The target is the UDP-N-acetylglucosamine transferase subunit ALG13 from Rhizobiaceae.

Target sequence: MIFVTVGSVMPFNRLIETMDRWAAARPEVKVFAQIGGGDEPHHMRWARSVTPAEFADLVAKSTIIVAHAGMGSIISAAEAGKTIVILPRFASLKEHTTDHQVHTAKRFMDRPGIHVAMSDNELPEAIDAAMSSVGAAHQLLPRTAPDAFVARIRAVLLSGASARQSNQS

Starting minibinder: MKYTKEQLKDMVVEGFILMFDELIELGEEGEEALEEIEEEFEEFFTTAQALFSEEELLEILKKMAEIYKKRQ

This is the structural model for those sequences.
Amino acid sequence: MIFVTVGSVMPFNRLIETMDRWAAARPEVKVFAQIGGGDEPHHMRWARSVTPAEFADLVAKSTIIVAHAGMGSIISAAEAGKTIVILPRFASLKEHTTDHQVHTAKRFMDRPGIHVAMSDNELPEAIDAAMSSVGAAHQLLPRTAPDAFVARIRAVLLSGASARQSNQS
Amino acid sequence: MKYTKEQLKDMVVEGFILMFDELIELGEEGEEALEEIEEEFEEFFTTAQALFSEEELLEILKKMAEIYKKRQ
């Protein structure tokens, strides 16, 4: 089974439509898609959202994962030992306001078990490469951030603005 | 093949650094981009909370702090 996910509620119709065409040509392959607010596919089973338990089960059942280029999907696949194919959202297509997912895809594209399609046309070839692979090893170099930056990260995580307002006096 | 916990922690550190480097580059002019990055951050952080203990999450934050300290 292939598990397709677009992340949270944001639609990603370019991914879903490309996967729907891919699945239409391969009726013997089971595909389940989490589509968020996107358009309903015709050749894949789908849901708009899944619970954390359902997500974990779909990852465990999958042969490969095909996803948006979100760190949540990447880390989930990596932890489960599953190969993932990622397609980034583009700002030029109004899928995001920035190319953040393009930068994520480029950062991780050479990692074992992570395959990148930089366009929907590349997606079938990336899926074939993913299905052929056996998870080659990759070493990750550790890096850390300054203490002041960590404090700003925590402020963003917890409340957004309260700490800055108190410090301005 | 599976990534080790240490490799996963380092991937999490790299993902956070990407998000924060882009926030720094955007400055305060990127309100919509900030909201989108915050949504991805929440999803990513929720995933990390499911995978790592509180001690391991603190280790991730310390690794991030050291990277930015070395950049200055």
């Amino acid at each position: 089974m292939i598990f397709v996910t677009v992340g949270s509620v944001m639609p990603f119709n370019r991914l879903i439509e490309t996967m729907d065409r891919w699945a239409a040509a391969r009726p013997e392959v089971k595909v389940f898609a989490q589509i968020g607010g996107g358009d309903e596919p015709h050749h894949m089973r789908w849901a708009r959202s899944v619970t954390p338990a359902e997500f974990a089960d779909l990852v465990a059942k999958s042969t490969i994962i095909v996803a948006h280029a979100g760190m949540g999907s990447i880390i989930s696949a990596a932890e489960a030992g599953k190969t993932i194919v990622i397609l980034p959202r583009f700002a030029s297509l109004k899928e995001h306001t920035t190319d953040h997912q393009v930068h994520t895809a480029k950062r991780f594209m050479d990692r074992p078990g992570i395959h990148v399609a930089m366009s929907d046309n590349e997606l079938p070839e990336a899926i074939d490469a993913a299905m052929s692979s056996v998870g080659a090893a990759h070493q990750l170099l550790p890096r850390t951030a300054p203490d002041a930056f960590v404090a700003r990260i925590r402020a963003v995580l917890l409340s957004g603005a309260s700490a800055r307002q108190s410090n301005q006096s | 093949m599976k990534y080790t916990k240490e490799q996963l922690k380092d991937m999490v550190v790299e993902g956070f650094i990407l998000m924060f480097d882009e926030l720094i580059e955007l400055g305060e002019e990127g309100e919509e981009a900030l909201e989108e990055i915050e949504e991805e951050f929440e999803e990513f952080f929720t995933t990390a909370q499911a995978l790592f203990s509180e001690e391991e999450l603190l280790e991730i934050l310390k690794k991030m702090a050291e990277i930015y300290k070395k950049r200055q």

All structures and binding changes here are computed, not measured.

The first candidate mutates the binder's phenylalanine 41, in helix 2 with no steady target contact, to asparagine. It is predicted to grip the target far worse and is dropped. The model cannot place it reliably, perhaps because the ring supported the binder's own fold.

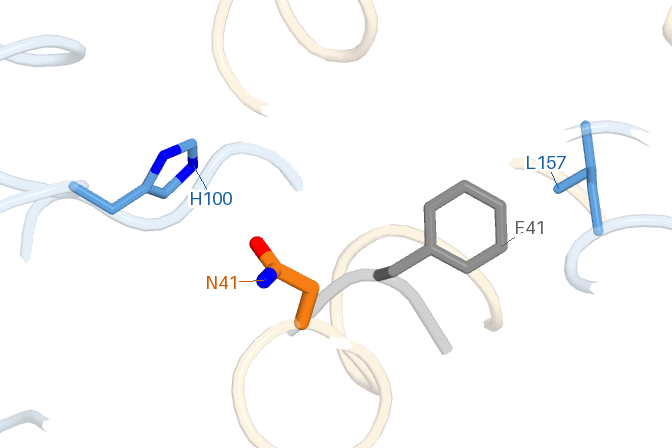
Phenylalanine 41 to asparagine, with the old side chain gray, the new one orange, and target His100 and Leu157 blue. Here and below, any dashes link polar atoms that lie close in one sampled model; only those that persist from model to model count as bonds in the text.

Next come lysine 2 to glutamate and glutamate 40 to histidine. Loop residue Lys2 grazes the target's Glu79 and Gly81, while Glu40, in helix 2, hydrogen-bonds to its His100 and Gln101. Predicted binding deteriorates sharply, and both are discarded. The pose is uncertain, but losing Glu40's hydrogen bonds or adding negative charge near Glu79 could each contribute.

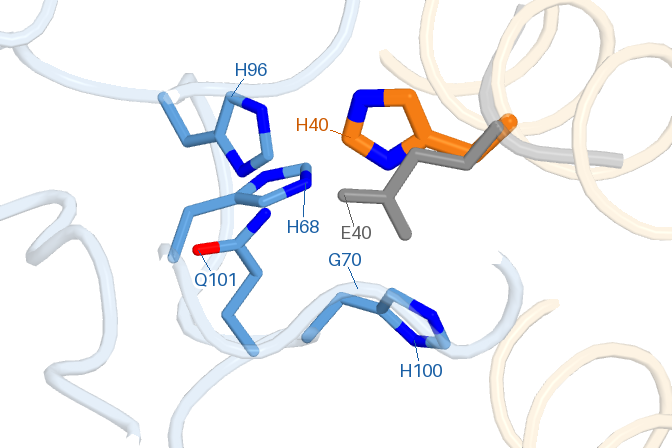
Glutamate 40 to histidine, overlaid on the earlier pose, near target His96, His100 and Gln101.

Tyrosine 68 to valine alters a helix 3 position without steady target contact. This candidate roughly ties with the working design on predicted affinity and is not kept. Although the pose shifts, valine also stays off the target.

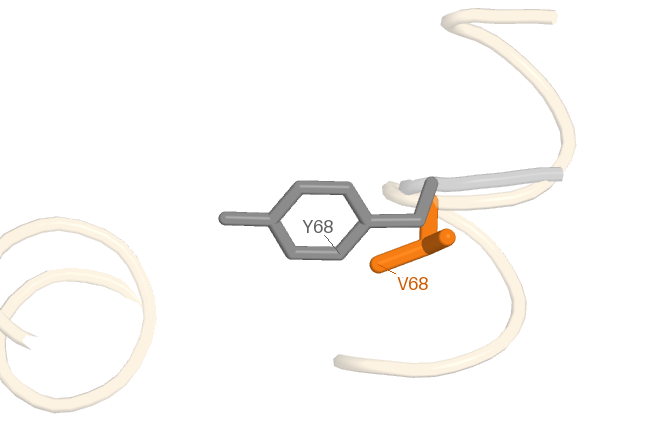
Tyrosine 68 to valine, with no target residue nearby.

Leucine 34, in helix 2 and also without steady contact, is changed to arginine. The modelled complex is more stable, and this becomes the working design. Arg34 stays off the target, so the effect is presumably indirect: binder Leu8 gains target Ile75 and Glu43 hydrogen-bonds to target Ser8, though Leu26 loses target Thr98.

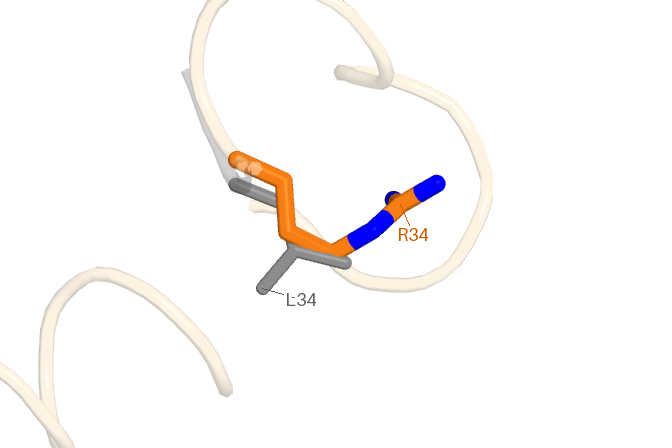
Leucine 34 to arginine, with no target residue nearby.

Methionine 1 to glutamine is paired with glutamate 43 to glutamine. Met1 rests on the target's Pro112, and Glu43 hydrogen-bonds to its Ser8. The pair makes for a worse predicted binder and is dropped. In a shifted pose, Gln1 only brushes target His138 and Gln43 only brushes Gly7 and Ser8, so either lost contact may matter.

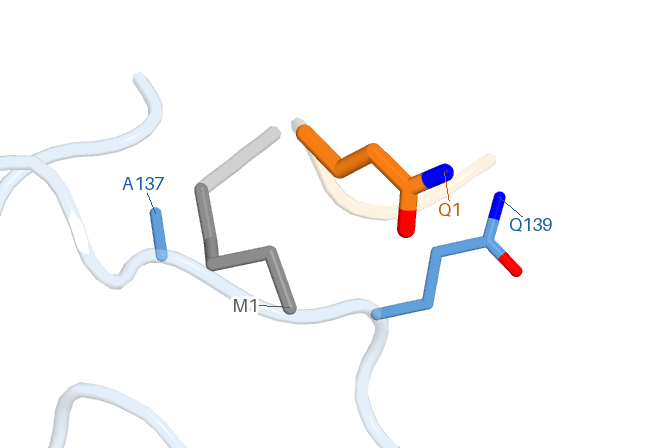
Methionine 1 to glutamine, with poses overlaid, near target Ala137 and Gln139.

Another candidate combines methionine 1 to serine with lysine 2 to tyrosine, replacing the residues that lie on target Pro112 and graze Glu79 and Gly81. It is predicted to grip better, and both mutations are kept. Ser1 hardly meets the target, but Tyr2 lies against its Gly81, Pro112 and Gly113 and hydrogen-bonds to Thr83. A flat ring plausibly suits the exposed backbone of these glycine-containing loops.

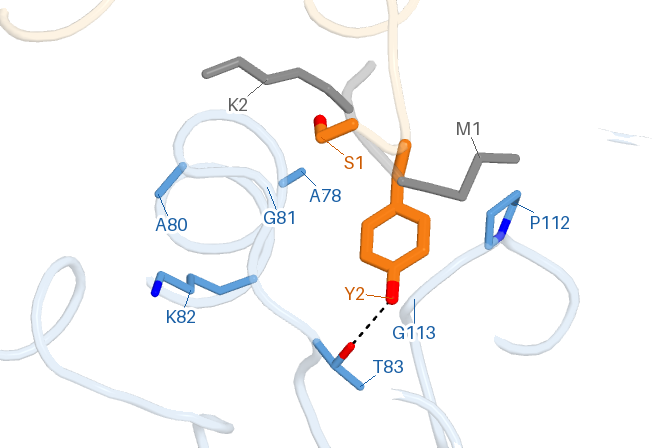
Lysine 2 to tyrosine and methionine 1 to serine, near target Gly81, Thr83, Pro112 and Gly113.

In helix 2, threonine 47 to alanine accompanies leucine 51 to asparagine. Thr47 touches target Gly72 and Ile75, and Leu51 touches Ile75 and Glu79. Predicted binding deteriorates, so neither is kept. Both positions lose Ile75, suggesting that this hydrophobic side chain needs more cover than small or polar residues provide.

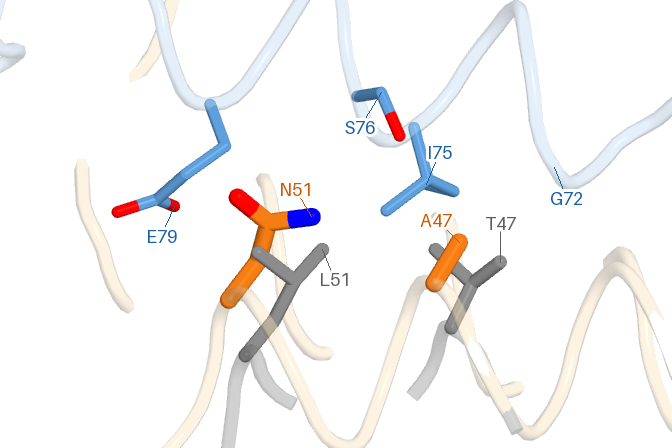
Leucine 51 to asparagine and threonine 47 to alanine, near target Gly72, Ile75, Ser76 and Glu79.

Tyrosine 2 to lysine, alone, removes the ring from the target's Gly81, Pro112 and Gly113. This candidate loses heavily on predicted affinity and is discarded. The pose shifts and lysine merely skims Gly81. Since Ser1 remains, the comparison points to tyrosine as the valuable member of the earlier pair.

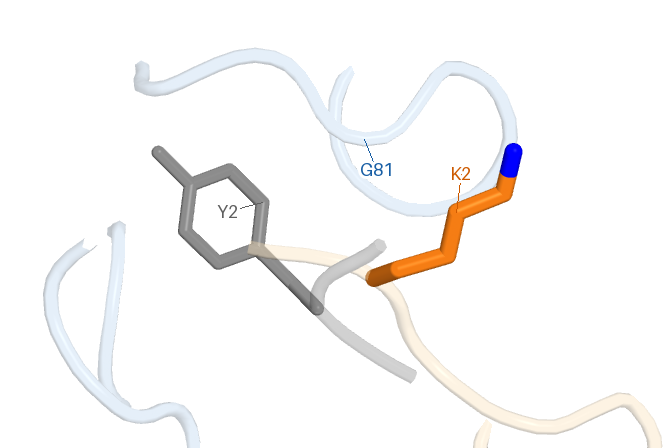
Tyrosine 2 to lysine, with poses overlaid, near target Gly81.

Glutamate 25 to alanine, at a helix 1 position without steady contact, comes with leucine 51 to phenylalanine, beside target Ile75 and Glu79. The modelled complex is more stable, and both enter the working design. Phe51 keeps those partners and adds Ser76, while Ala25 stays clear. The larger ring may cover the target helix better, though alanine could also help by favoring the binder's helix.

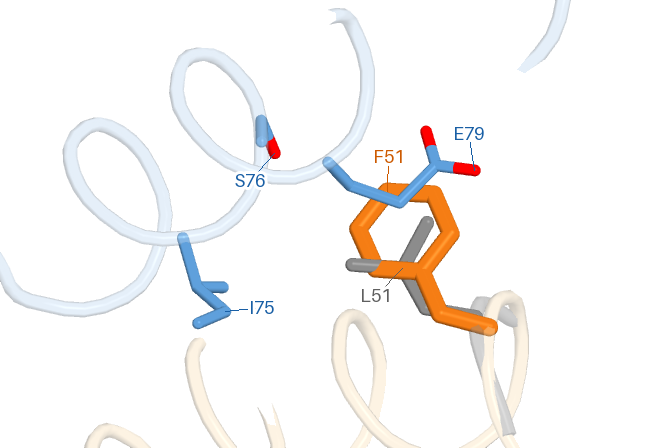
Leucine 51 to phenylalanine, near target Ile75, Ser76 and Glu79.

Arginine 71 to glutamine changes a helix 3 residue with no lasting target contact. It makes for an essentially unchanged predicted binder and is not adopted. Glutamine finds no partner either, so this charge seems dispensable.

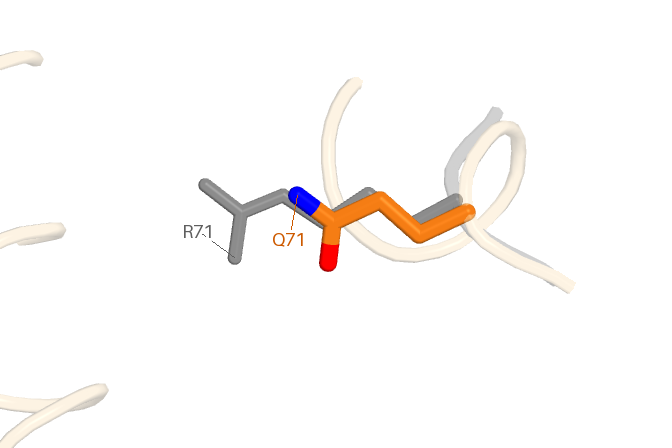
Arginine 71 to glutamine, with no target residue nearby.

Helix 1 receives methionine 19 to tyrosine and isoleucine 24 to glutamate. Met19 leans on the target's Met71, while Ile24 has no steady contact. The candidate is predicted to grip better, and both are carried forward. Tyr19 keeps the packing and adds a hydrogen bond to Met71's backbone. That bond may explain the gain, but Glu24, still off the target, could contribute, and neighboring contacts also rearrange.

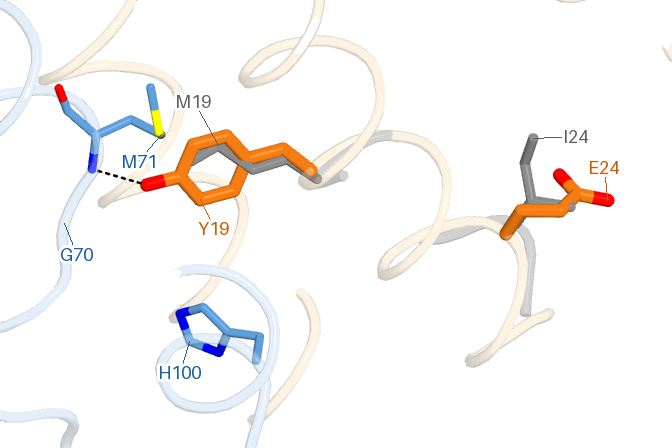
Methionine 19 to tyrosine and isoleucine 24 to glutamate, with target Gly70, Met71 and His100.

Lysine 70, another helix 3 residue off the interface, is mutated to alanine. Predicted binding is about the same, and the working design stands. Alanine likewise makes no steady contact.

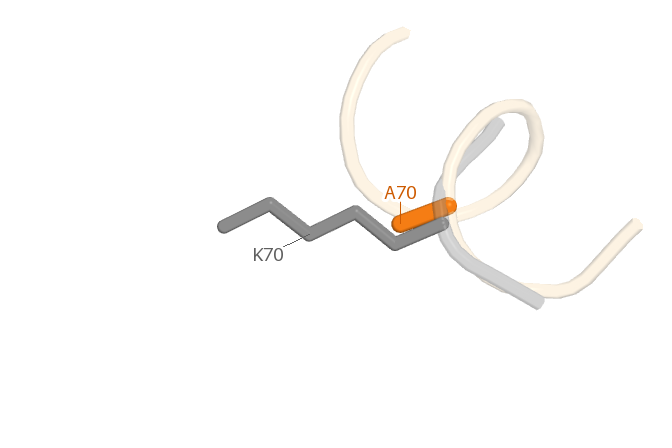
Lysine 70 to alanine, with no target residue nearby.

Glutamate 40 to alanine is combined with glutamate 43 to threonine. Glu40 hydrogen-bonds to target His100 and Gln101, whereas Glu43 by now only grazes Gly7. The candidate loses on predicted affinity and is dropped. Neither replacement holds the target, the pose shifts, and binder Tyr19 loses its hydrogen bond. Losing Glu40 is the likelier cause, though it is not tested alone.

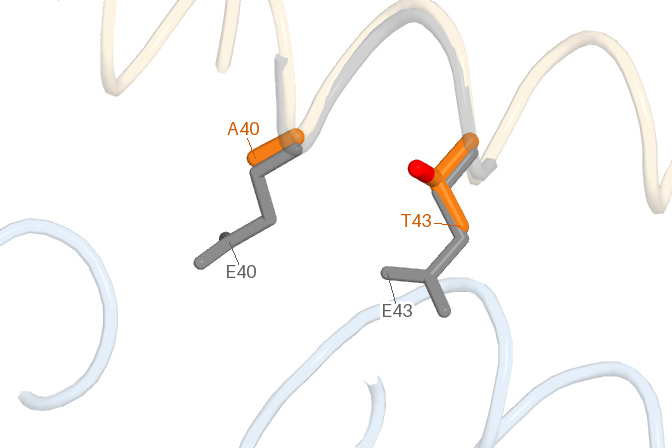
Glutamate 40 to alanine and glutamate 43 to threonine, with poses overlaid and no target residue nearby.

Tyrosine 2 to asparagine is paired with glutamate 36 to serine. Tyr2 covers the target's Gly81 and Pro112 loops, while Glu36, in helix 2, touches its Met10 and His96 and hydrogen-bonds to Thr97. The modelled complex is much less stable, and both are discarded. In a shifted pose, Asn2 just brushes Gly81 and Ser36 touches Thr97 without hydrogen bonds. Both side chains are probably too short to replace the originals.

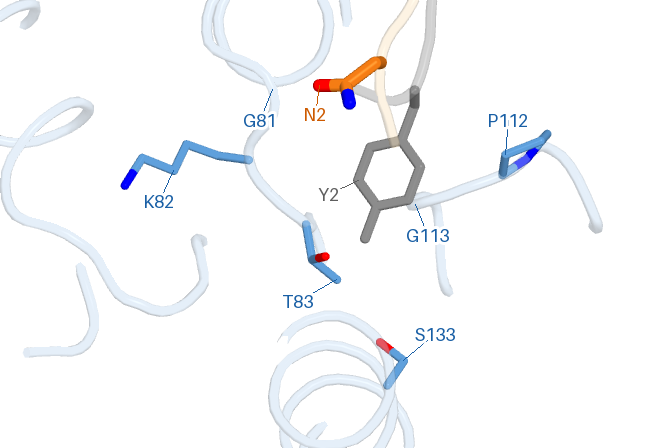
Tyrosine 2 to asparagine, near target Gly81, Thr83, Pro112 and Gly113.

In helix 1, glutamate 14 to isoleucine joins leucine 18 to tryptophan. Glu14 touches target Phe108 and forms a salt bridge with Arg111, while Leu18 nestles against Thr104, Arg107 and Phe108. These make for a far worse predicted binder and are dropped. The pose shifts, with Ile14 meeting target Val150 and Ile153 instead and Trp18 losing Thr104. The missing salt bridge, tryptophan's bulk, or both may be responsible.

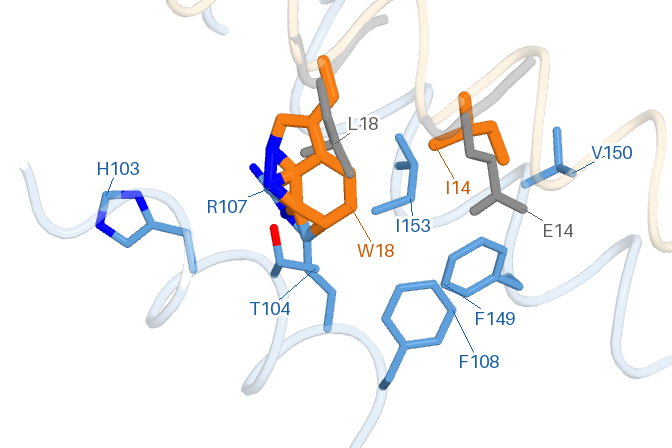
Leucine 18 to tryptophan and glutamate 14 to isoleucine, with poses overlaid, near target Arg107, Phe108, Val150 and Ile153.

The best design carries Ser1, Tyr2, Tyr19, Glu24, Ala25, Arg34 and Phe51, and is predicted to bind far better than the start, with a confidently modelled interface.

Final sequence: SYYTKEQLKDMVVEGFILYFDELEALGEEGEEAREEIEEEFEEFFTTAQAFFSEEELLEILKKMAEIYKKRQ

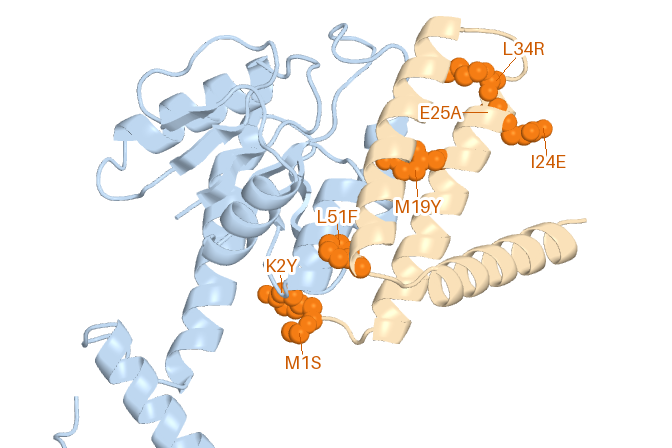
The final complex, with the target pale blue, the binder pale orange and mutated side chains as orange spheres.

The predictions favor hydrophobic cover for the target helix from Met71 to Glu79, especially Ile75, supplied by binder Leu8, Met11, Val12, Phe44 and Phe51, with help from Thr47. They favor tyrosines that both pack and hydrogen-bond, most clearly at binder position 2, against the Gly81 and Pro112 loops, and more tentatively at 19, against Met71. Binder Tyr3 also holds Pro112, and Leu18 sits against Phe108.

The polar contacts appear to suit glutamates: binder Glu14 for target Arg111, Glu22 for His103, Glu36 for Thr97, and Glu40 for His100 and Gln101. Glu22 is never varied, and the others only in paired mutations. The predictions argue against removing these carboxylates, giving up the ring at position 2, uncovering Ile75, or replacing Phe41 with a small polar residue. The helix 3 mutations tried make little predicted difference.